The target was a phage tail protein.

Target sequence: MPVDVSNLIQGPGTLYRGAFGTAEPSDTQVNATPAPSGWTDVGGTQDGVTMTISQTYSELEVDQVVDIPGRRLTKREATIKTNLAEATLENLATSLNNATATSTGAGFAAWSPPNDTSATQPSYTALIFDGIAPKGYRRRVFVRRTLSVEDVGMAYKKGDQTLLPVTFAAHYVSASVPPFRIVDATA

Starting binder sequence: SYSRRAAAALRELMRRAAAGEDPDRVLAELRRAVQRAGAGIPSVSAFERLIDRMIRMVEENPDLSDEARTNMVLLLHRQLELHEQAHQ

Modelled complex:
């Protein structure tokens, strides 16, 4: 079968965040902006948004044969990695798995990490990534229960833009709700 | 009891969702019913058991669309986290 160039994909996308458990747009709403009551556009990103899905298998072994008789999936991981170019306090809080609200007043906004203990549960983040599907339609990726697992280094340098590097790792949700879902618009 | 009332509310809301009622309205009513139950159940472990039961009821209902099932399960997990935060 020849290559179908209409299936080649190029271009950036838009990343949205919400609290874990926020209602997701339906499949028929794939072309609609996620509801702003639950989903916040994180703004500009740099170096693209990369979704990585990795799977680890273990080999089965039996004494009776020298060939590998089979493999079993032992681990699946999914991550969303990017650089948040808008280094707002809200994006910083998200990158640190923190739901603590930014305080605001006349002429200022402030944020502090909460006084956590080792018993404190982190705040999980739900993600929607709107990218490009074959034929130029929208690809919508849900990553439902994530934590940012990368160190956040905010470098202030004369010749460089300050970025918030983030890697959101997906976590188990439930038996009926997988950790991620991909919906491609076809019209 | 609070548990029995919450389970009854869920059965009714699942039926309304399967009948095509506005999903935003159904989810808003479910959230309120679960919050009401949580206010009446201060024990985290008791509320967790209720939430686990309700999730199984949603997962086992063949009449729900995948979207309704997904959003109800997500809502129930969120309500459990909020209850845990409020009670330790």

Nothing was measured in the laboratory; all structures and effects on binding are computed predictions.

## Variant 1: T70→W and N71→F

Two aromatic substitutions in binder helix 4, T70→W and N71→F, were strongly disfavored by the calculation. T70 had rested against target V177, while N71 had touched target A23 and hydrogen-bonded to the backbone of E24. The variant could not be placed reliably on the target, perhaps because one or both rings were too large.

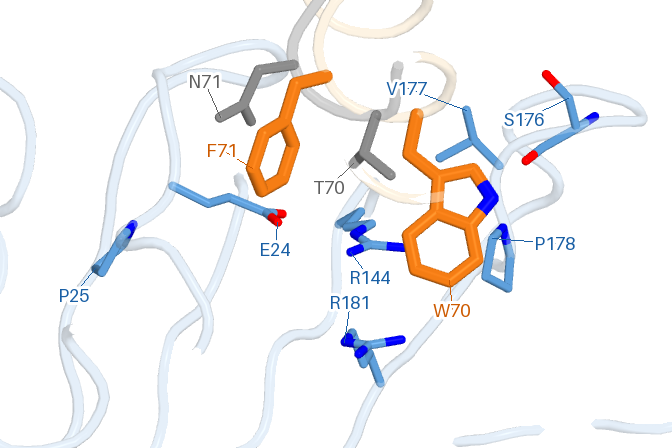
T70→W and N71→F near target E24 and V177, with old side chains gray, new ones orange and target residues blue. In every panel, a dashed line is a polar contact in that particular model; the description keeps to bonds found in a majority of the models.

## Variant 2: R69→L and T70→F

Pairing R69→L with T70→F in the same helix was predicted to destabilize the complex greatly. R69 had only grazed target S176, and no dependable binding arrangement remained. Both variants with a ring at position 70 fared badly, suggesting limited room beside target V177, although neither isolated that substitution.

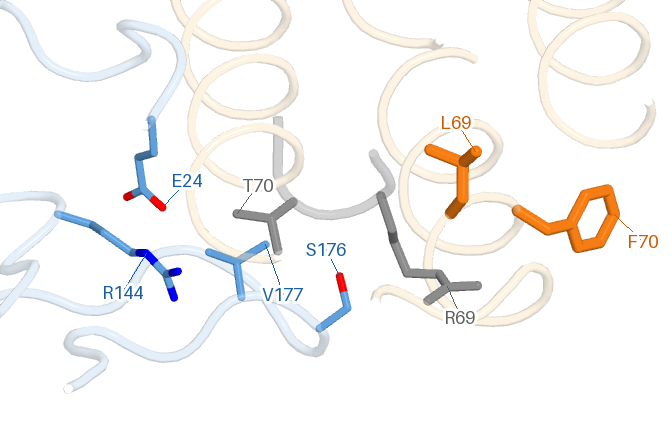
R69→L and T70→F overlaid on the earlier pose, near target S176 and V177.

## Variant 3: E59→H and E81→Y

Together, E59→H in helix 3 and E81→Y in helix 4 left predicted stability about the same. H59 still touched target S176 but lacked glutamate's hydrogen bonds to S174 and S176. Y81 exchanged contact with target F20 for a hydrogen bond to S123. Gains and losses may have offset each other.

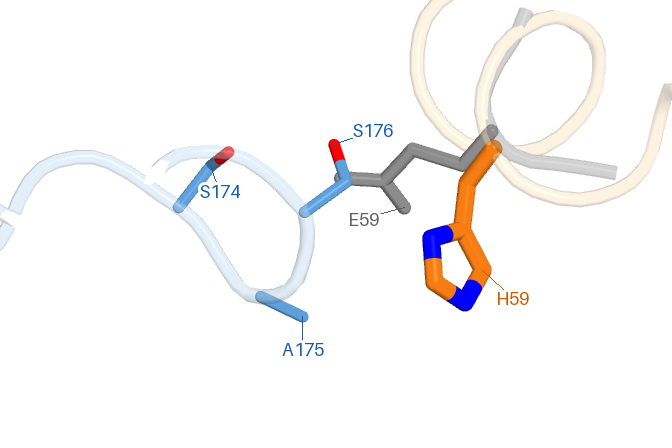
E59→H beside target S174, A175 and S176.

## Variant 4: N71→R

The calculation was essentially indifferent to N71→R. Arginine gave up asparagine's contacts with target A23 and E24 and formed no lasting replacements. Elsewhere, binder E59 gained a hydrogen bond to the backbone of target A175, which may have compensated.

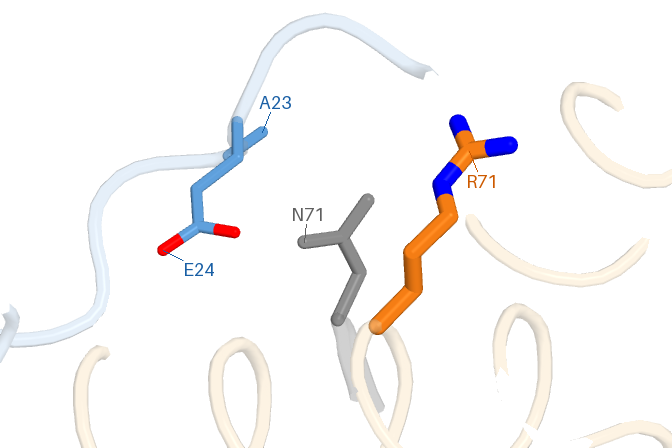
N71→R near target A23 and E24.

## Variant 5: R69→Q

R69→Q made no appreciable difference to predicted stability. Glutamine removed a positive charge and the glancing contact with target S176, suggesting that neither contributed much.

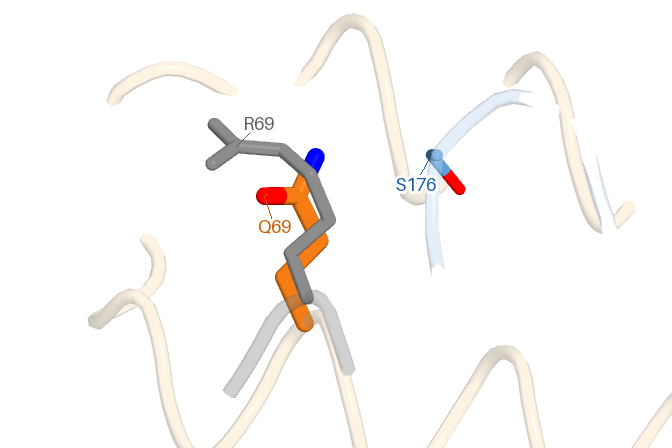
R69→Q near target S176.

## Variant 6: L74→D

A large destabilization was predicted for L74→D in helix 4. Leucine had lain against target G21 and E24, whereas the aspartate variant found no convincing placement. The substitution probably removed useful nonpolar surface while bringing a negative charge close to that of E24.

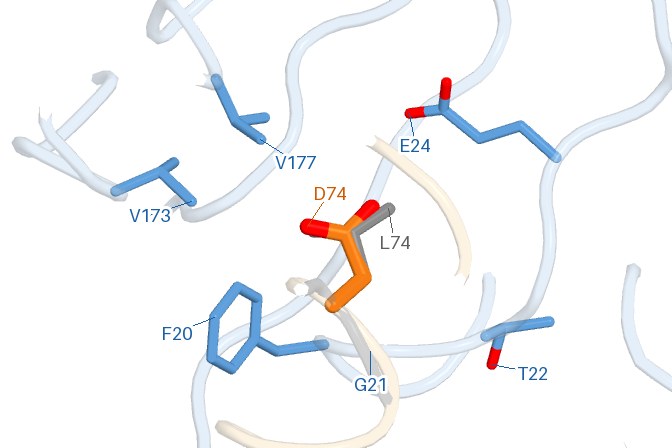
L74→D overlaid on the earlier pose, near target F20, G21 and E24.

## Variant 7: L27→I and L74→W

Combining L27→I in helix 2 with L74→W was heavily disfavored by the calculation. L27 had scarcely reached target A23, and the new contacts could not be assigned with confidence. Crowding of tryptophan against target G21 and E24 is a plausible cause, though the two effects were not separated.

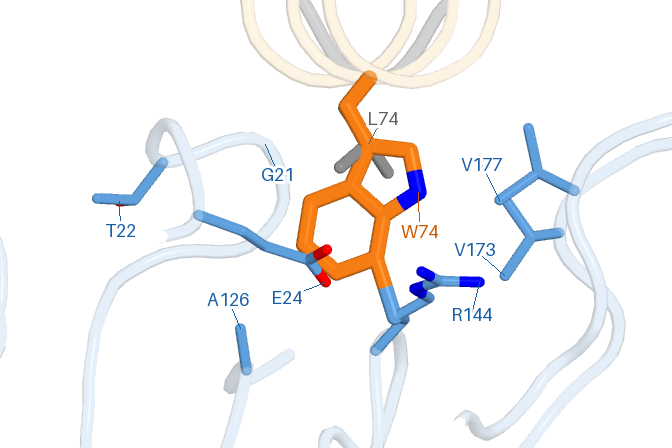
L74→W among target G21, E24, V173 and V177.

## Variant 8: R69→K

With R69→K, predicted stability was practically unchanged. Lysine preserved the positive charge but made no persistent contact with target S176 or its neighbors. As glutamine had behaved similarly, charge appeared unimportant here.

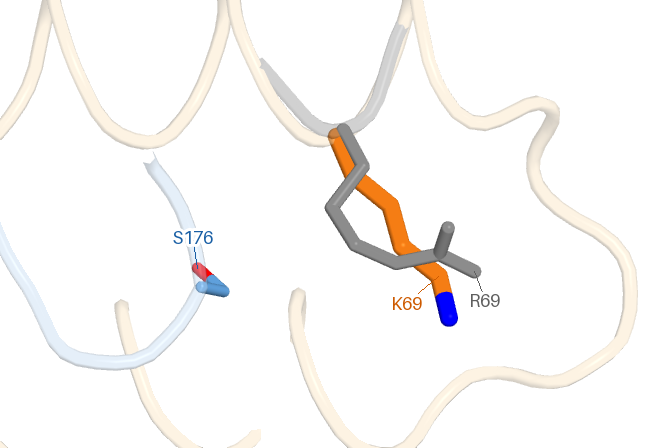
R69→K near target S176.

## Variant 9: R78→M

R78→M in helix 4 was neither favored nor disfavored by the calculation. Methionine kept arginine's contact with target G21, lost its hydrogen bond to T22 and reached F20. Trading a polar interaction for a nonpolar one seemed to be an even exchange.

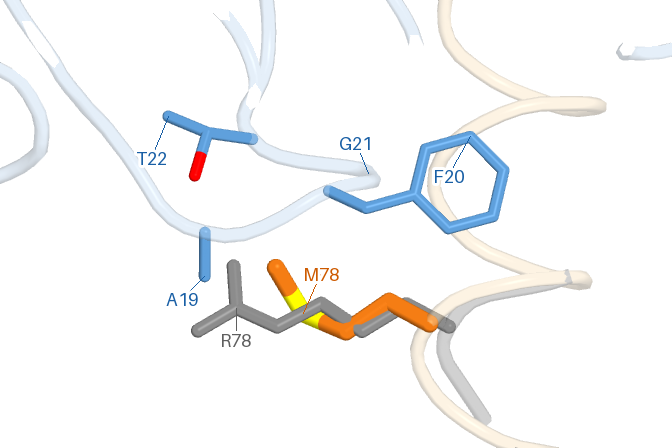
R78→M beside target F20, G21 and T22.

## Variant 10: E81→M

The substitution E81→M was also neutral in the calculation. Glutamate had touched target F20, but flexible methionine did not settle against the target, so nonpolar character alone appeared insufficient. The starting binder remained the best design so far.

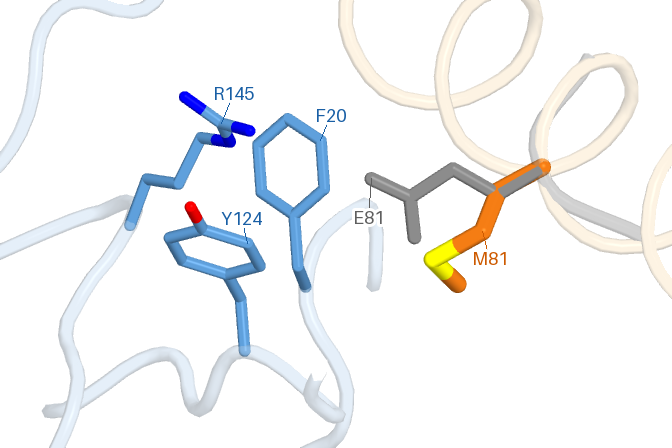
E81→M near target F20 and Y124.

## Variant 11: E59→D

Shortening an acidic side chain through E59→D was predicted to stabilize the complex. Aspartate kept the hydrogen bonds to target S174 and S176, added others to the backbone of A175 and S176, and now lay against A175 as well. With one methylene fewer, its carboxylate probably sat better against the loop's backbone NH groups. Although binder R78 lost its hydrogen bond to target T22, this became the best design so far.

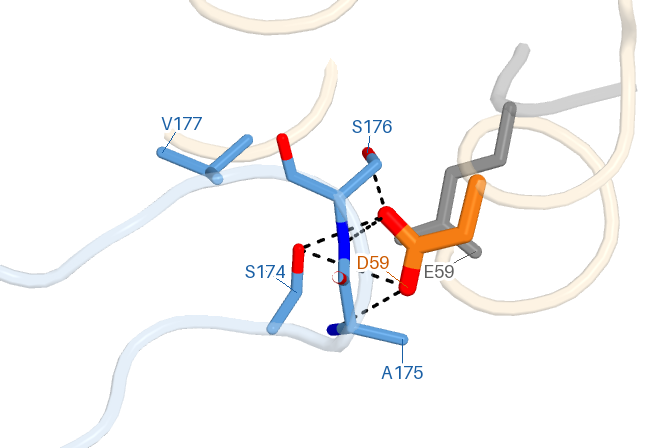
E59→D beside target S174, A175 and S176.

## Variant 12: D59→S and R78→M

Relative to the new D59 design, the calculation disfavored D59→S with R78→M. Of aspartate's network, serine retained only hydrogen bonding to target S176. M78 touched target T22 in addition to G21. Because R78→M had been neutral earlier, the loss of the carboxylate was the likelier cause.

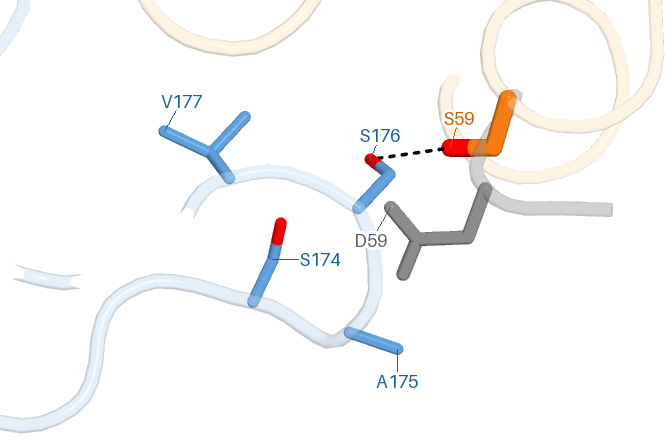
D59→S beside target S174, A175 and S176.

## Variant 13: R69→Y

R69→Y was predicted to destabilize the complex severely. In the best design so far, arginine leaned on target S176, but tyrosine yielded no trustworthy bound structure. That modest contact does not explain so large an effect; a rigid ring may have fitted poorly where flexible glutamine and lysine had been tolerated.

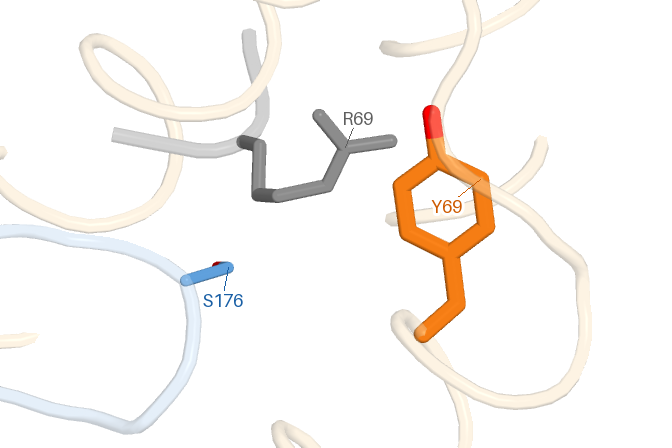
R69→Y overlaid on the earlier pose, near target S176.

## Variant 14: E81→I

The calculation favored E81→I. In the D59 design, glutamate only brushed target F20 and Y124, whereas isoleucine sat against F20. Its branched, less flexible side chain may have presented nonpolar surface to the ring more steadily than methionine had. The best design so far now carried D59 and I81.

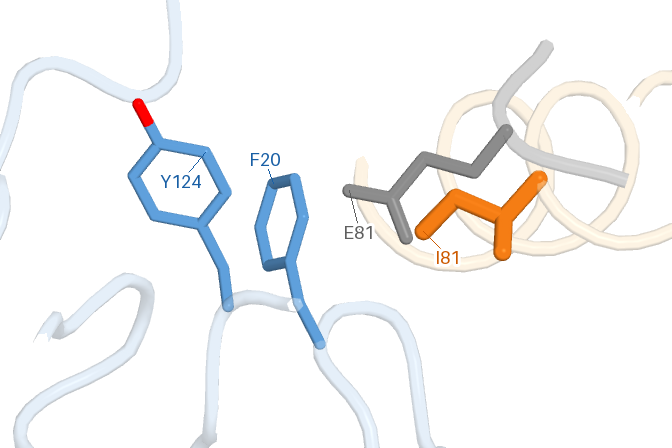
E81→I near target F20 and Y124.

## Variant 15: V73→W

Enlarging a helix 4 residue with V73→W was strongly disfavored by the calculation. Valine had contacted target V177, and tryptophan additionally reached F20, V173 and S174. However, binder D59 lost its hydrogen bonds to target S174 and the A175 backbone. The ring apparently gained its contacts at the expense of more valuable ones.

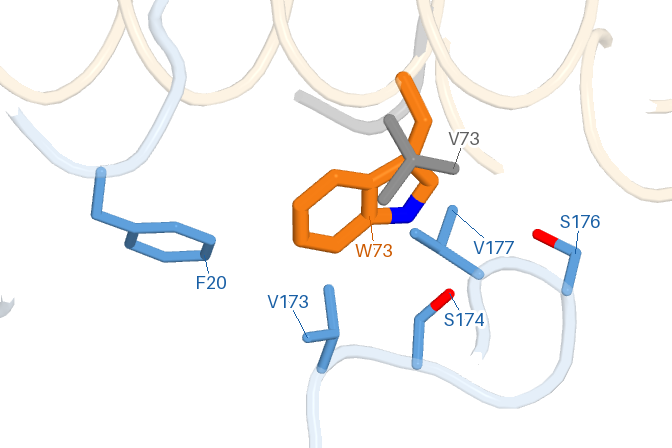
V73→W among target F20, V173, S174 and V177.

## Variant 16: R69→Y and H77→V

For R69→Y with H77→V, both in helix 4, the prediction was a major destabilization. H77 had touched target F20 and hydrogen-bonded to the backbone of V173, a bond that valine's side chain cannot make. No reliable complex emerged, but R69→Y alone had done the same, leaving valine's effect unknown.

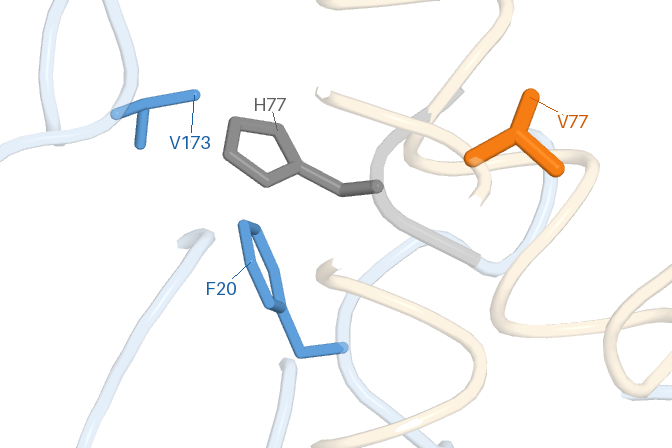
H77→V overlaid on the earlier pose, near target F20 and V173.

## Variant 17: D59→Y

D59→Y was predicted to make the complex far less stable. Tyrosine still lay against target A175 and S176 but made none of aspartate's hydrogen bonds, and binder H77 lost its bond to target V173. Surface contact seemed a poor replacement for the polar network.

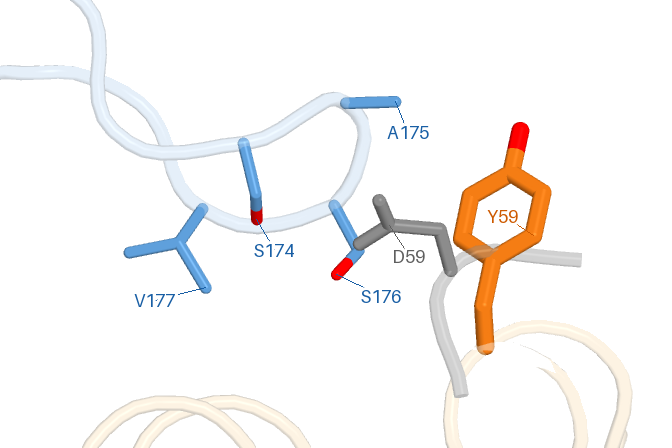
D59→Y beside target S174, A175 and S176.

## Variant 18: E67→H and R69→T

The helix 4 pair E67→H and R69→T was favored by the calculation and was kept. Histidine preserved contact with target S26 while removing a negative charge that had initially sat near target D27. Threonine only skimmed target S176 and V177. Elsewhere, binder D66 gained a salt bridge to target R181 and binder N71 recovered its original contacts, although binder T70 left target V177. Reduced repulsion or a small repositioning may have helped, but neither substitution can be credited alone.

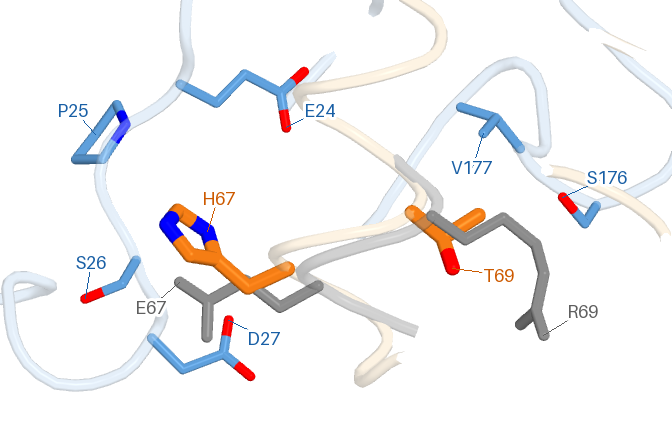
E67→H and R69→T near target S26, D27, S176 and V177.

## The resulting design

The best design overall carried E59→D, E67→H, R69→T and E81→I, and the calculation strongly favored it over the starting binder.

Final sequence: SYSRRAAAALRELMRRAAAGEDPDRVLAELRRAVQRAGAGIPSVSAFERLIDRMIRMVDENPDLSDHATTNMVLLLHRQLILHEQAHQ

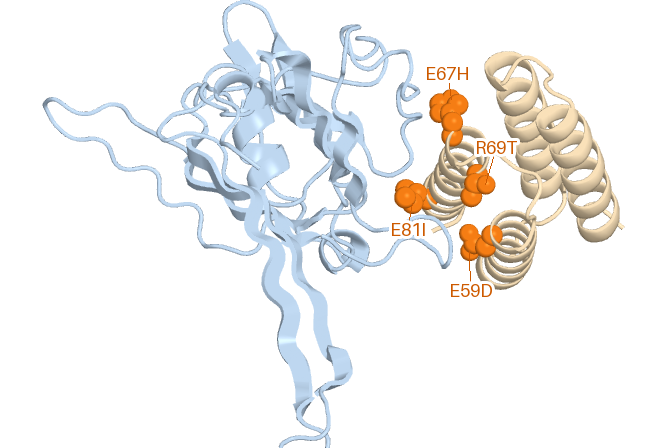
The final complex, with the target pale blue, the binder pale orange and side chains that differ from the start as orange spheres.

For this target, the predictions favored a binder that engaged two loops, F20 to S26 and V173 to V177. The clearest preferences were aspartate at binder position 59, to hydrogen-bond with target S174 through S176, and branched, nonpolar isoleucine at 81, against target F20. Binder V73 and L74 supplied moderately sized nonpolar side chains, H77 and N71 bonded to the target backbone, and D66 paired with target R181. H67 and T69 were favored together, while positions 71 and 78 tolerated some change.

The predictions argued against losing the aspartate at binder position 59, placing a negative charge at 74, or introducing large rings at 69 or 73. Rings at 70, 71 and 74 were also disfavored, though only tried in paired substitutions. Side chains of suitable length and polarity generally fared better than those that simply offered more surface.